Interviewer: What is the target, and where does the binder meet it?

Designer: It is a DUF7693 domain-containing protein, possibly just one domain of it. The site combines helical surface, a short stretch of strand and neighbouring loops. The binder is a 94-residue minibinder that faces it with its second and third helices.

Interviewer: The target sequence is: MPCLNARDVCQRLRDAALGVYPLRPGASHSGAGQVQVDIEGWQLLLDFDGRHLHHCQSCRSAEGDVWQLDTRQRFGTDPVSLLSTWELAQIEKLLKEAV

The starting binder is: SAEDARIAAFSRELNERSRRAKERIRRFGDDEMLRRMVERLDHSDERYAKLLAEADDFEDKMFILEDKADIIDFIIRDFEEYARILEALRRRRQ

Structure prediction before any mutation:
């Protein structure tokens, strides 16, 4: 099954939190309350308000597979909710630095 | 309706679960990590209240509440692991 799920996206975020891969600004322009980031070729659109990371809205892997947040499906749970609080805090630090 | 009563009861139970979790975390200690866990529960309460208010049918409402339950349970487990680590560190300092 060649599709991303929330656990795949969470693992990519976890890799950034642990310092395995750098978290960099993405190719697209950031809007208010959202930032796009690149984690080793994966593009993620994150709901970040400058202080807290709330959700991951969408993700495209380096291979071109896509995932989007869908609150109506159980298996489409927000990857950010699957991070430990320590991992979440590390990502928030990285996002503040990349802004 | 019976469906509305079920949603209201489940929502009330989850709100109480969240409140007790926050109280339990606050009673354990007051460091930045513990405060962030309480903030995650507060955010969850606010987000799911908005989603529930906007949902129209029973299946969507049940999905929303089941998702909230999973998040509360995850944060409680996150807290319990952190608490275990802190207690182990306190023993080593004695």
């Amino acid at each position: 099954m060649p599709c991303l799920n929330a656990r795949d996206v969470c693992q990519r975020l976890r890799d950034a939190a642990l310092g395995v891969y750098p978290l960099r600004p993405g190719a697209s322009h950031s809007g208010a309350g959202q930032v796009q980031v690149d984690i080793e070729g994966w593009q993620l659109l994150l709901d970040f308000d400058g202080r807290h990371l709330h959700h991951c809205q969408s993700c495209r892997s380096a291979e071109g597979d896509v995932w989007q947040l869908d609150t109506r499906q159980r298996f489409g749970t927000d990857p950010v909710s699957l991070l430990s609080t320590w991992e979440l805090a590390q990502i928030e630090k990285l996002l503040k630095e990349a802004v | 309706s019976a469906e509305d009563a079920r949603i209201a009861a489940f929502s009330r139970e989850l709100n109480e679960r969240s409140r007790r979790a926050k109280e339990r975390i606050r009673r354990f200690g007051d460091d930045e990590m513990l405060r962030r866990m309480v903030e995650r529960l507060d955010h969850s309460d606010e987000r799911y209240a908005k989603l529930l208010a906007e949902a129209d049918d029973f299946e969507d409402k049940m999905f929303i509440l089941e998702d909230k339950a999973d998040i509360i349970d995850f944060i409680i487990r996150d807290f319990e692991e952190y608490a275990r680590i802190l207690e182990a560190l306190r023993r080593r300092r004695q």

How should we take the results?

Designer: All structures and outcomes here are model predictions, untested by experiment. Each round is compared with the template, the best design so far.

Interviewer: The first mutation is R47E. What does the binder's R47 touch?

Designer: From helix 2, it rests against target H55 and hydrogen-bonds to it. The charge reversal is predicted to be beneficial, and the variant becomes the template. E47 keeps the hydrogen bond and adds a salt bridge to target R74. A negative side chain probably suits that positive neighbour better than another arginine.

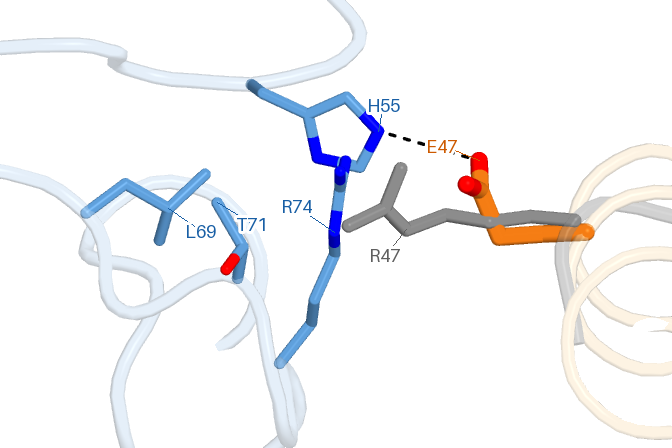
R47E near target H55 and R74, with the old side chain gray, the new one orange and target residues blue. The close-ups each come from a single predicted structure, whose polar contacts are dashed; the description keeps to bonds found in a majority of the models.

Interviewer: Next is M33L, also in helix 2.

Designer: M33 lies against target T85 and W86. Leucine is predicted to be beneficial and is carried forward. It touches the same residues, perhaps covering this patch with less flexibility to lose. Elsewhere, binder D67 gains a hydrogen bond to the backbone of target F75, while binder R40 loses its packing against T85.

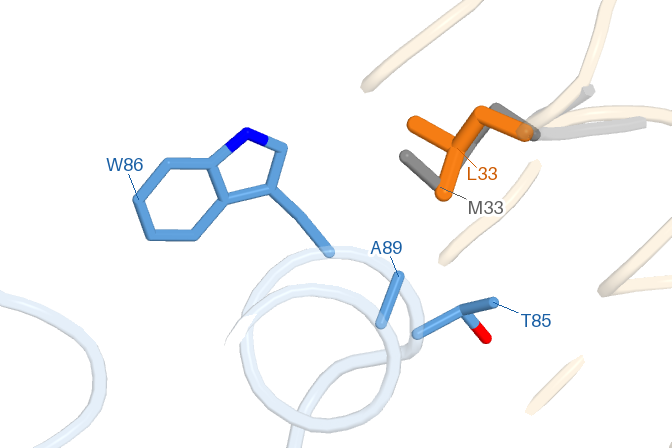
M33L with target T85, W86 and A89.

Interviewer: What about L51E?

Designer: Binder L51, in helix 2, has no stable contact with the target. The prediction is neutral, so the template stays. E51 only grazes target Q73 and R74, probably too loosely for its charge to matter.

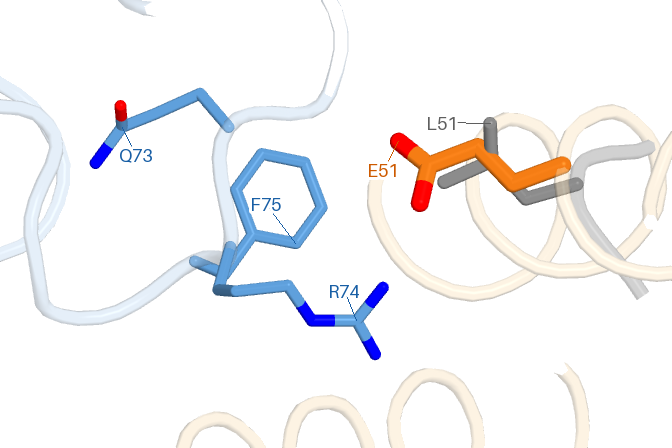
L51E with target Q73, R74 and F75.

Interviewer: How does R36F+L51F+F63Y fare?

Designer: Binder R36 lies against target H52 and T85 and forms a salt bridge with E92. L51 has no lasting contact, and F63, in helix 3, touches target Q73 and R74. The combination is predicted to be strongly deleterious and is dropped.

F36 spreads across target H52, T85, L88, A89 and E92, but cannot form the salt bridge. F51 finds no partner, and Y63 touches only R74. Binder R40 regains packing against T85 but loses its hydrogen bond to the V80 backbone, and binder E39 stops packing against H52. The lost polar pairings may outweigh the broader contact, though no single mutation can be blamed.

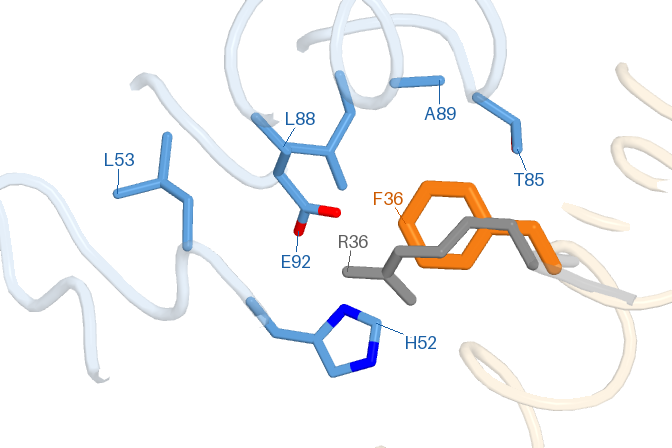
R36F with target H52, T85, L88, A89 and E92.

Interviewer: Then comes H43D+D70R+I71F.

Designer: Binder H43, in helix 2, leans on target H54 and hydrogen-bonds to it. In helix 3, D70 has by now lost its starting salt bridge to target R74, and I71 only brushes F75. Together the mutations are predicted to be beneficial, and all three enter the template.

D43 lightly touches target H52 and H54, R70 has no steady partner, and F71 settles against S81. Binder R40 regains packing against T85, while E47 loses its hydrogen bond to H55. The larger ring at 71 may fill space better, but its contribution is not isolated.

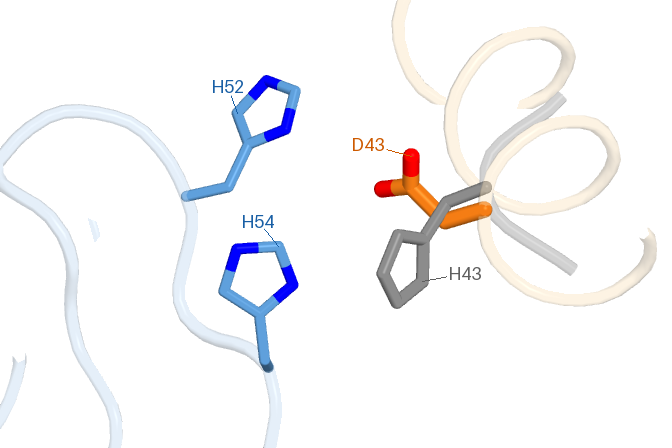
H43D with target H52 and H54.

Interviewer: What happens with E39D?

Designer: Binder E39, in helix 2, forms a salt bridge with target R51 and both touches and hydrogen-bonds to H52. Shortening it is predicted to be neutral, and E39 stays. D39 loses the hydrogen bond but keeps the salt bridge and packing, which may be what matters here.

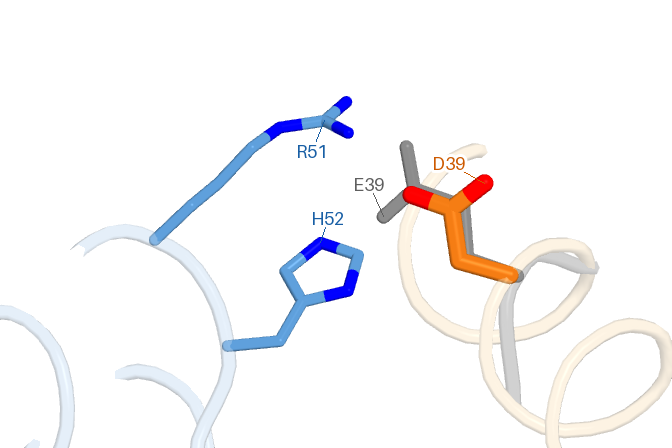
E39D with target R51 and H52.

Interviewer: And L33F+L51V+R70G?

Designer: Binder L33 sits against target T85 and W86, while L51 and R70 have no steady contacts. This set is predicted to be deleterious and is not kept. F33 touches W86 and A89 but leaves T85, V51 skims target F75, and G70 contacts nothing on the target. The ring may fit less well, or glycine may destabilize helix 3; the round cannot separate these explanations.

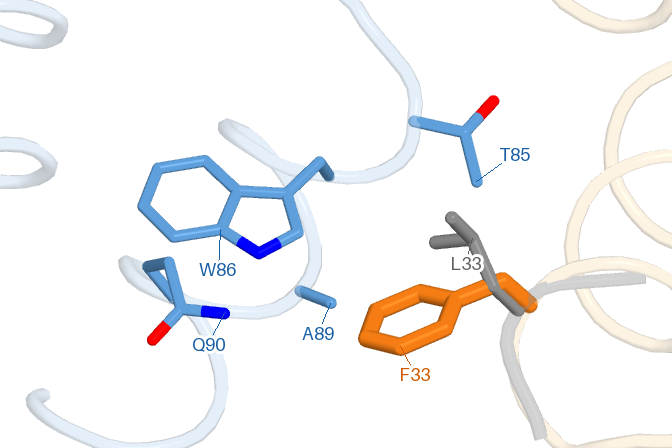
L33F with target T85, W86, A89 and Q90.

Interviewer: What does D67N do?

Designer: Binder D67, in helix 3, rests against target F75 and hydrogen-bonds to its backbone. The predicted effect is neutral, leaving the template unchanged. N67 preserves both interactions, suggesting that a short polar side chain is enough, charged or not.

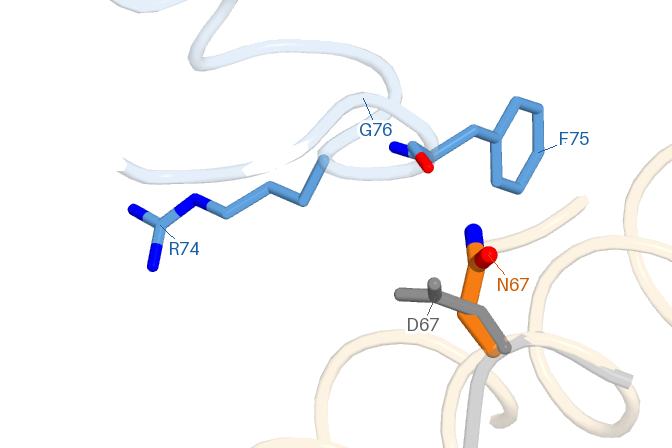
D67N with target R74, F75 and G76.

Interviewer: Now E47R+L51D+D78G.

Designer: Binder E47 now only brushes target H55, and L51 has no stable partner. Binder D78, in helix 3, lies against target S84 and hydrogen-bonds to both the backbone and side chain of T85. The trio is predicted to be strongly deleterious and is discarded.

The variant cannot be placed confidently on the target, so its contacts are unknown. Glycine cannot replace the side-chain bonds of D78, and R47 undoes an earlier gain. Either could contribute, as could D51.

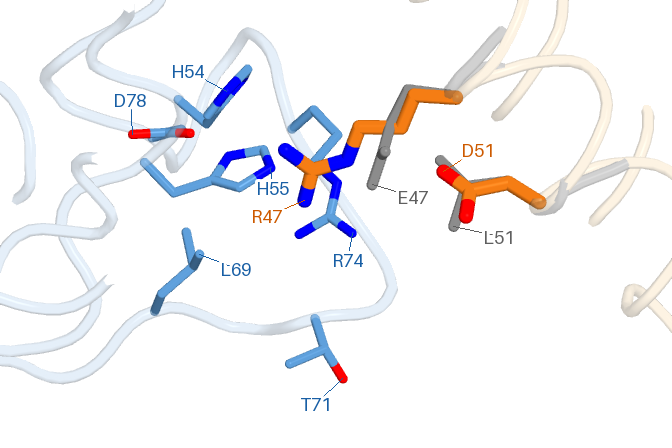
E47R and L51D, laid onto the earlier design's pose, with target H54, H55 and R74.

Interviewer: What about F74I in the binder?

Designer: F74, in helix 3, rests against target L83. Isoleucine is predicted to be deleterious, so F74 remains. I74 leaves L83 and merely grazes S81, although binder E47 recovers its hydrogen bond to H55. A side chain that branches so near the backbone may reach this loop poorly.

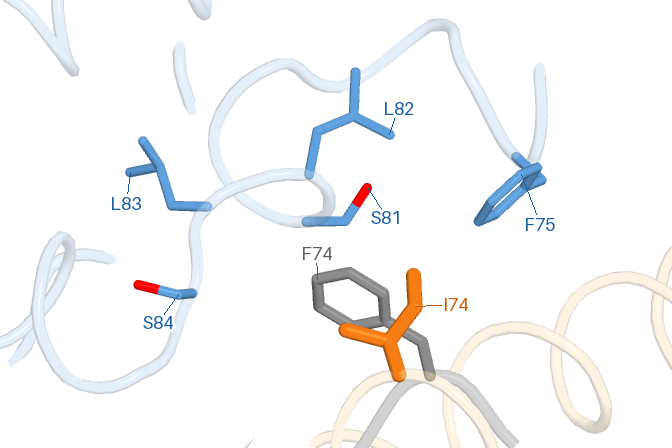
F74I with target F75 and S81 through S84.

Interviewer: Next, F63P.

Designer: Binder F63 no longer holds a contact with the target. The mutation is predicted to be neutral and is not adopted. P63 makes no stable contact either. Proline usually disrupts helices, and the contacts do not explain why it is tolerated here.

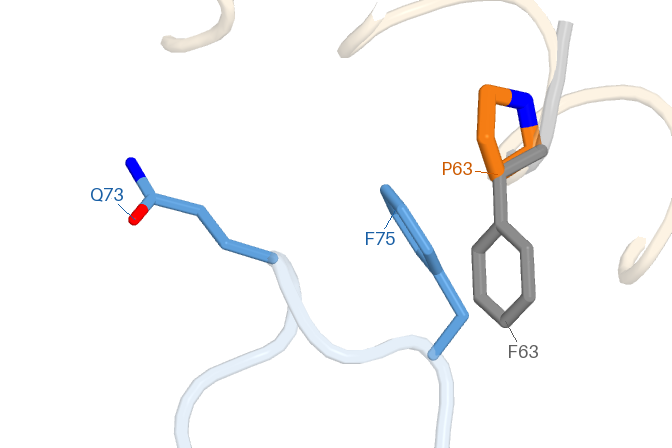
F63P with target Q73 and F75.

Interviewer: How about R40L?

Designer: Binder R40, in helix 2, hydrogen-bonds to the backbones of target V80 and L83 and to T85, while lying against T85 and L88. A strongly deleterious effect is predicted, and R40 stays.

L40 keeps the packing but loses all those hydrogen bonds, and a new contact between binder D67 and target R74 does not compensate. Arginine's long chain and hydrogen-donating tip probably secure backbone oxygens that leucine cannot satisfy.

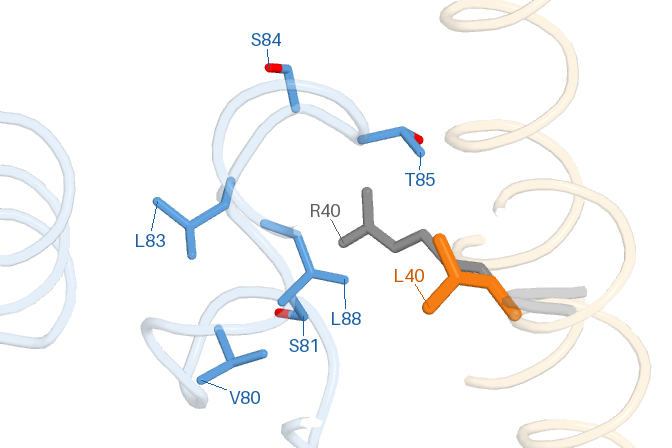
R40L with target V80, L83, T85 and L88.

Interviewer: And R36H+R40A+F74P?

Designer: Binder R36 pairs with target E92 and touches H52 and T85. R40 bonds to V80, L83 and T85, and binder F74 touches L83. Replacing them together is predicted to be strongly deleterious, so the template stands.

No reliable binding position emerges. Given R40L, losing R40 might be enough, but the shorter histidine and the proline in helix 3 could also contribute.

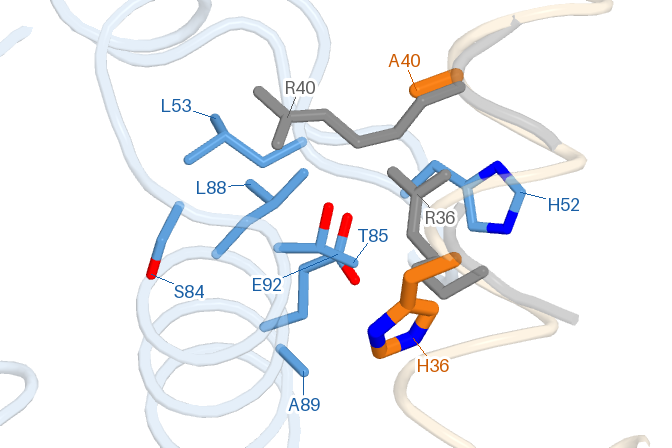
R40A and R36H, laid onto the earlier design's pose, with target H52, T85, L88 and E92.

Interviewer: What does R70F change?

Designer: Binder R70 has no consistent target contact. Phenylalanine is predicted to be neutral and is not retained. F70 also finds no partner, though binder E47 regains its bond to target H55. Position 70 seems to contribute little directly.

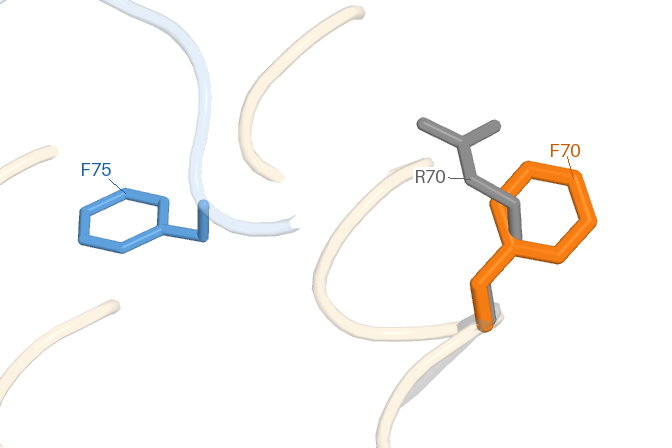
R70F with target F75.

Interviewer: Then Y48F?

Designer: Binder Y48, in helix 2, just brushes target F75. Removing its hydroxyl is predicted to be neutral, and Y48 stays. F48 has no steady contact, while binder E47 again bonds to H55. The original touch was probably too light to matter.

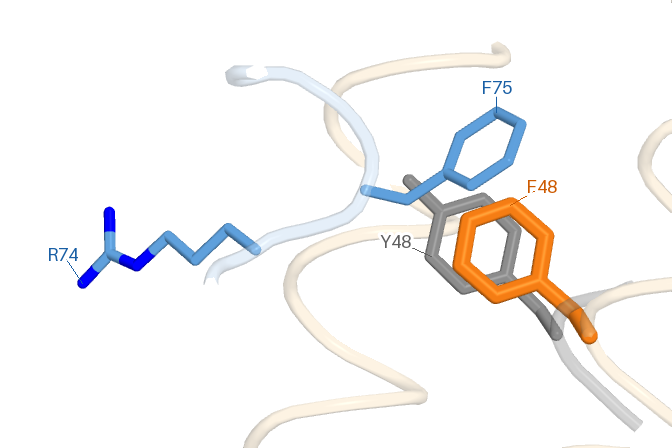
Y48F with target R74 and F75.

Interviewer: What about F74L?

Designer: Here the binder ring that touches target L83 gives way to leucine. The prediction is neutral, with no change of template. L74 lies against target F75 and L82 instead. Leucine branches farther out than isoleucine, which may let it find useful alternative packing.

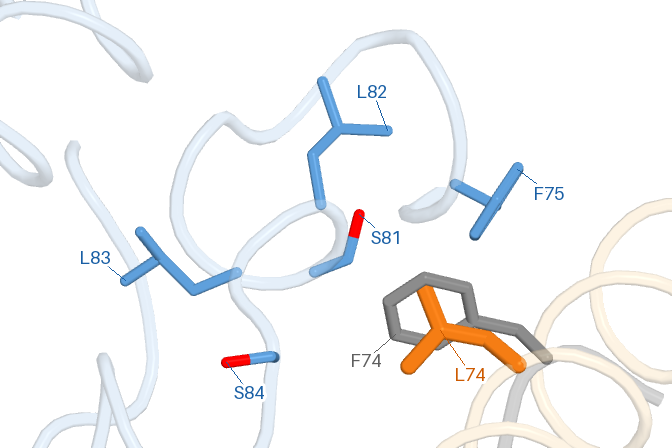
F74L with target F75 and S81 through S84.

Interviewer: And F74Y?

Designer: This adds a hydroxyl to the same ring beside target L83. It is predicted to be neutral, so F74 is kept. Y74 retains that contact and hydrogen-bonds to the backbones of target L82, L83 and S84. Those bonds may only repay the cost of taking polar groups away from water.

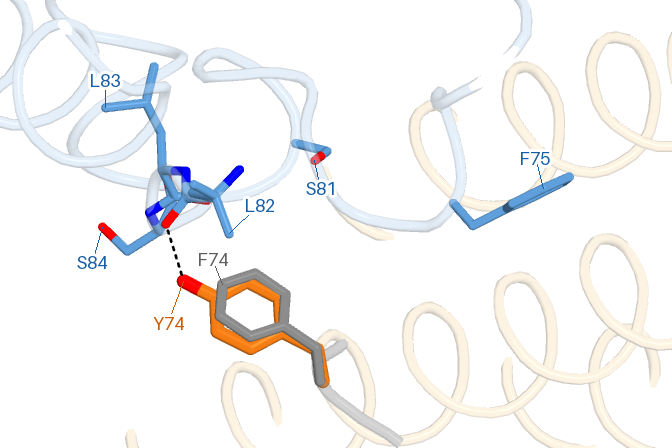
F74Y with target F75 and S81 through S84.

Interviewer: Which design is best overall?

Designer: The template carrying M33L+H43D+R47E+D70R+I71F. It is predicted to be far better than the start, with a confidently modelled interface.

Its sequence is: SAEDARIAAFSRELNERSRRAKERIRRFGDDELLRRMVERLDDSDEEYAKLLAEADDFEDKMFILEDKARFIDFIIRDFEEYARILEALRRRRQ

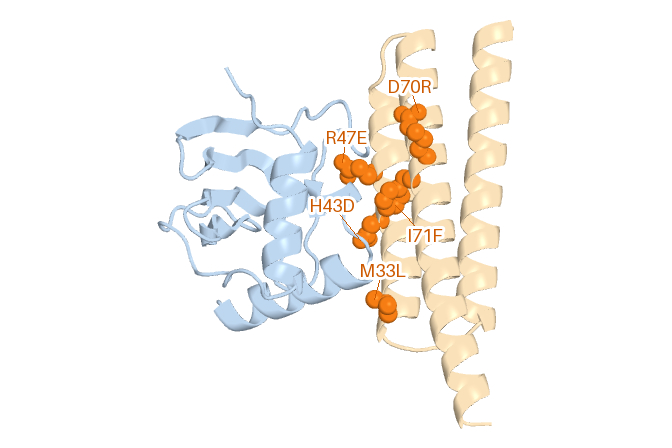
The whole final complex, with the target pale blue, the binder pale orange and side chains that differ from the start as orange spheres.

Interviewer: What does this target want from a binder?

Designer: The predictions favor polar anchors surrounded by well-fitted packing, centred on target V80 through L88. The clearest requirement is arginine at binder position 40, bonding to T85 and the nearby backbone. Binder D78 also bonds to T85, and R36 pairs with target E92. Both look worth keeping, although they change only in combinations.

Around them, the predictions favor leucine at binder 33 against target T85 and W86, with binder M37 also covering T85. Binder 39 takes either acidic residue facing target R51, and 67 takes aspartate or asparagine at the F75 backbone. Glutamate is preferred to arginine at 47, though its salt bridge does not persist. Binder 74 accepts phenylalanine, tyrosine or leucine, and F71 touches target S81, with its individual value uncertain. Binder positions 48, 51, 63 and 70 tolerate the single mutations tried.

The predictions argue against isoleucine at 74 and, above all, against trading the hydrogen bonds of R40 for hydrophobic contact alone.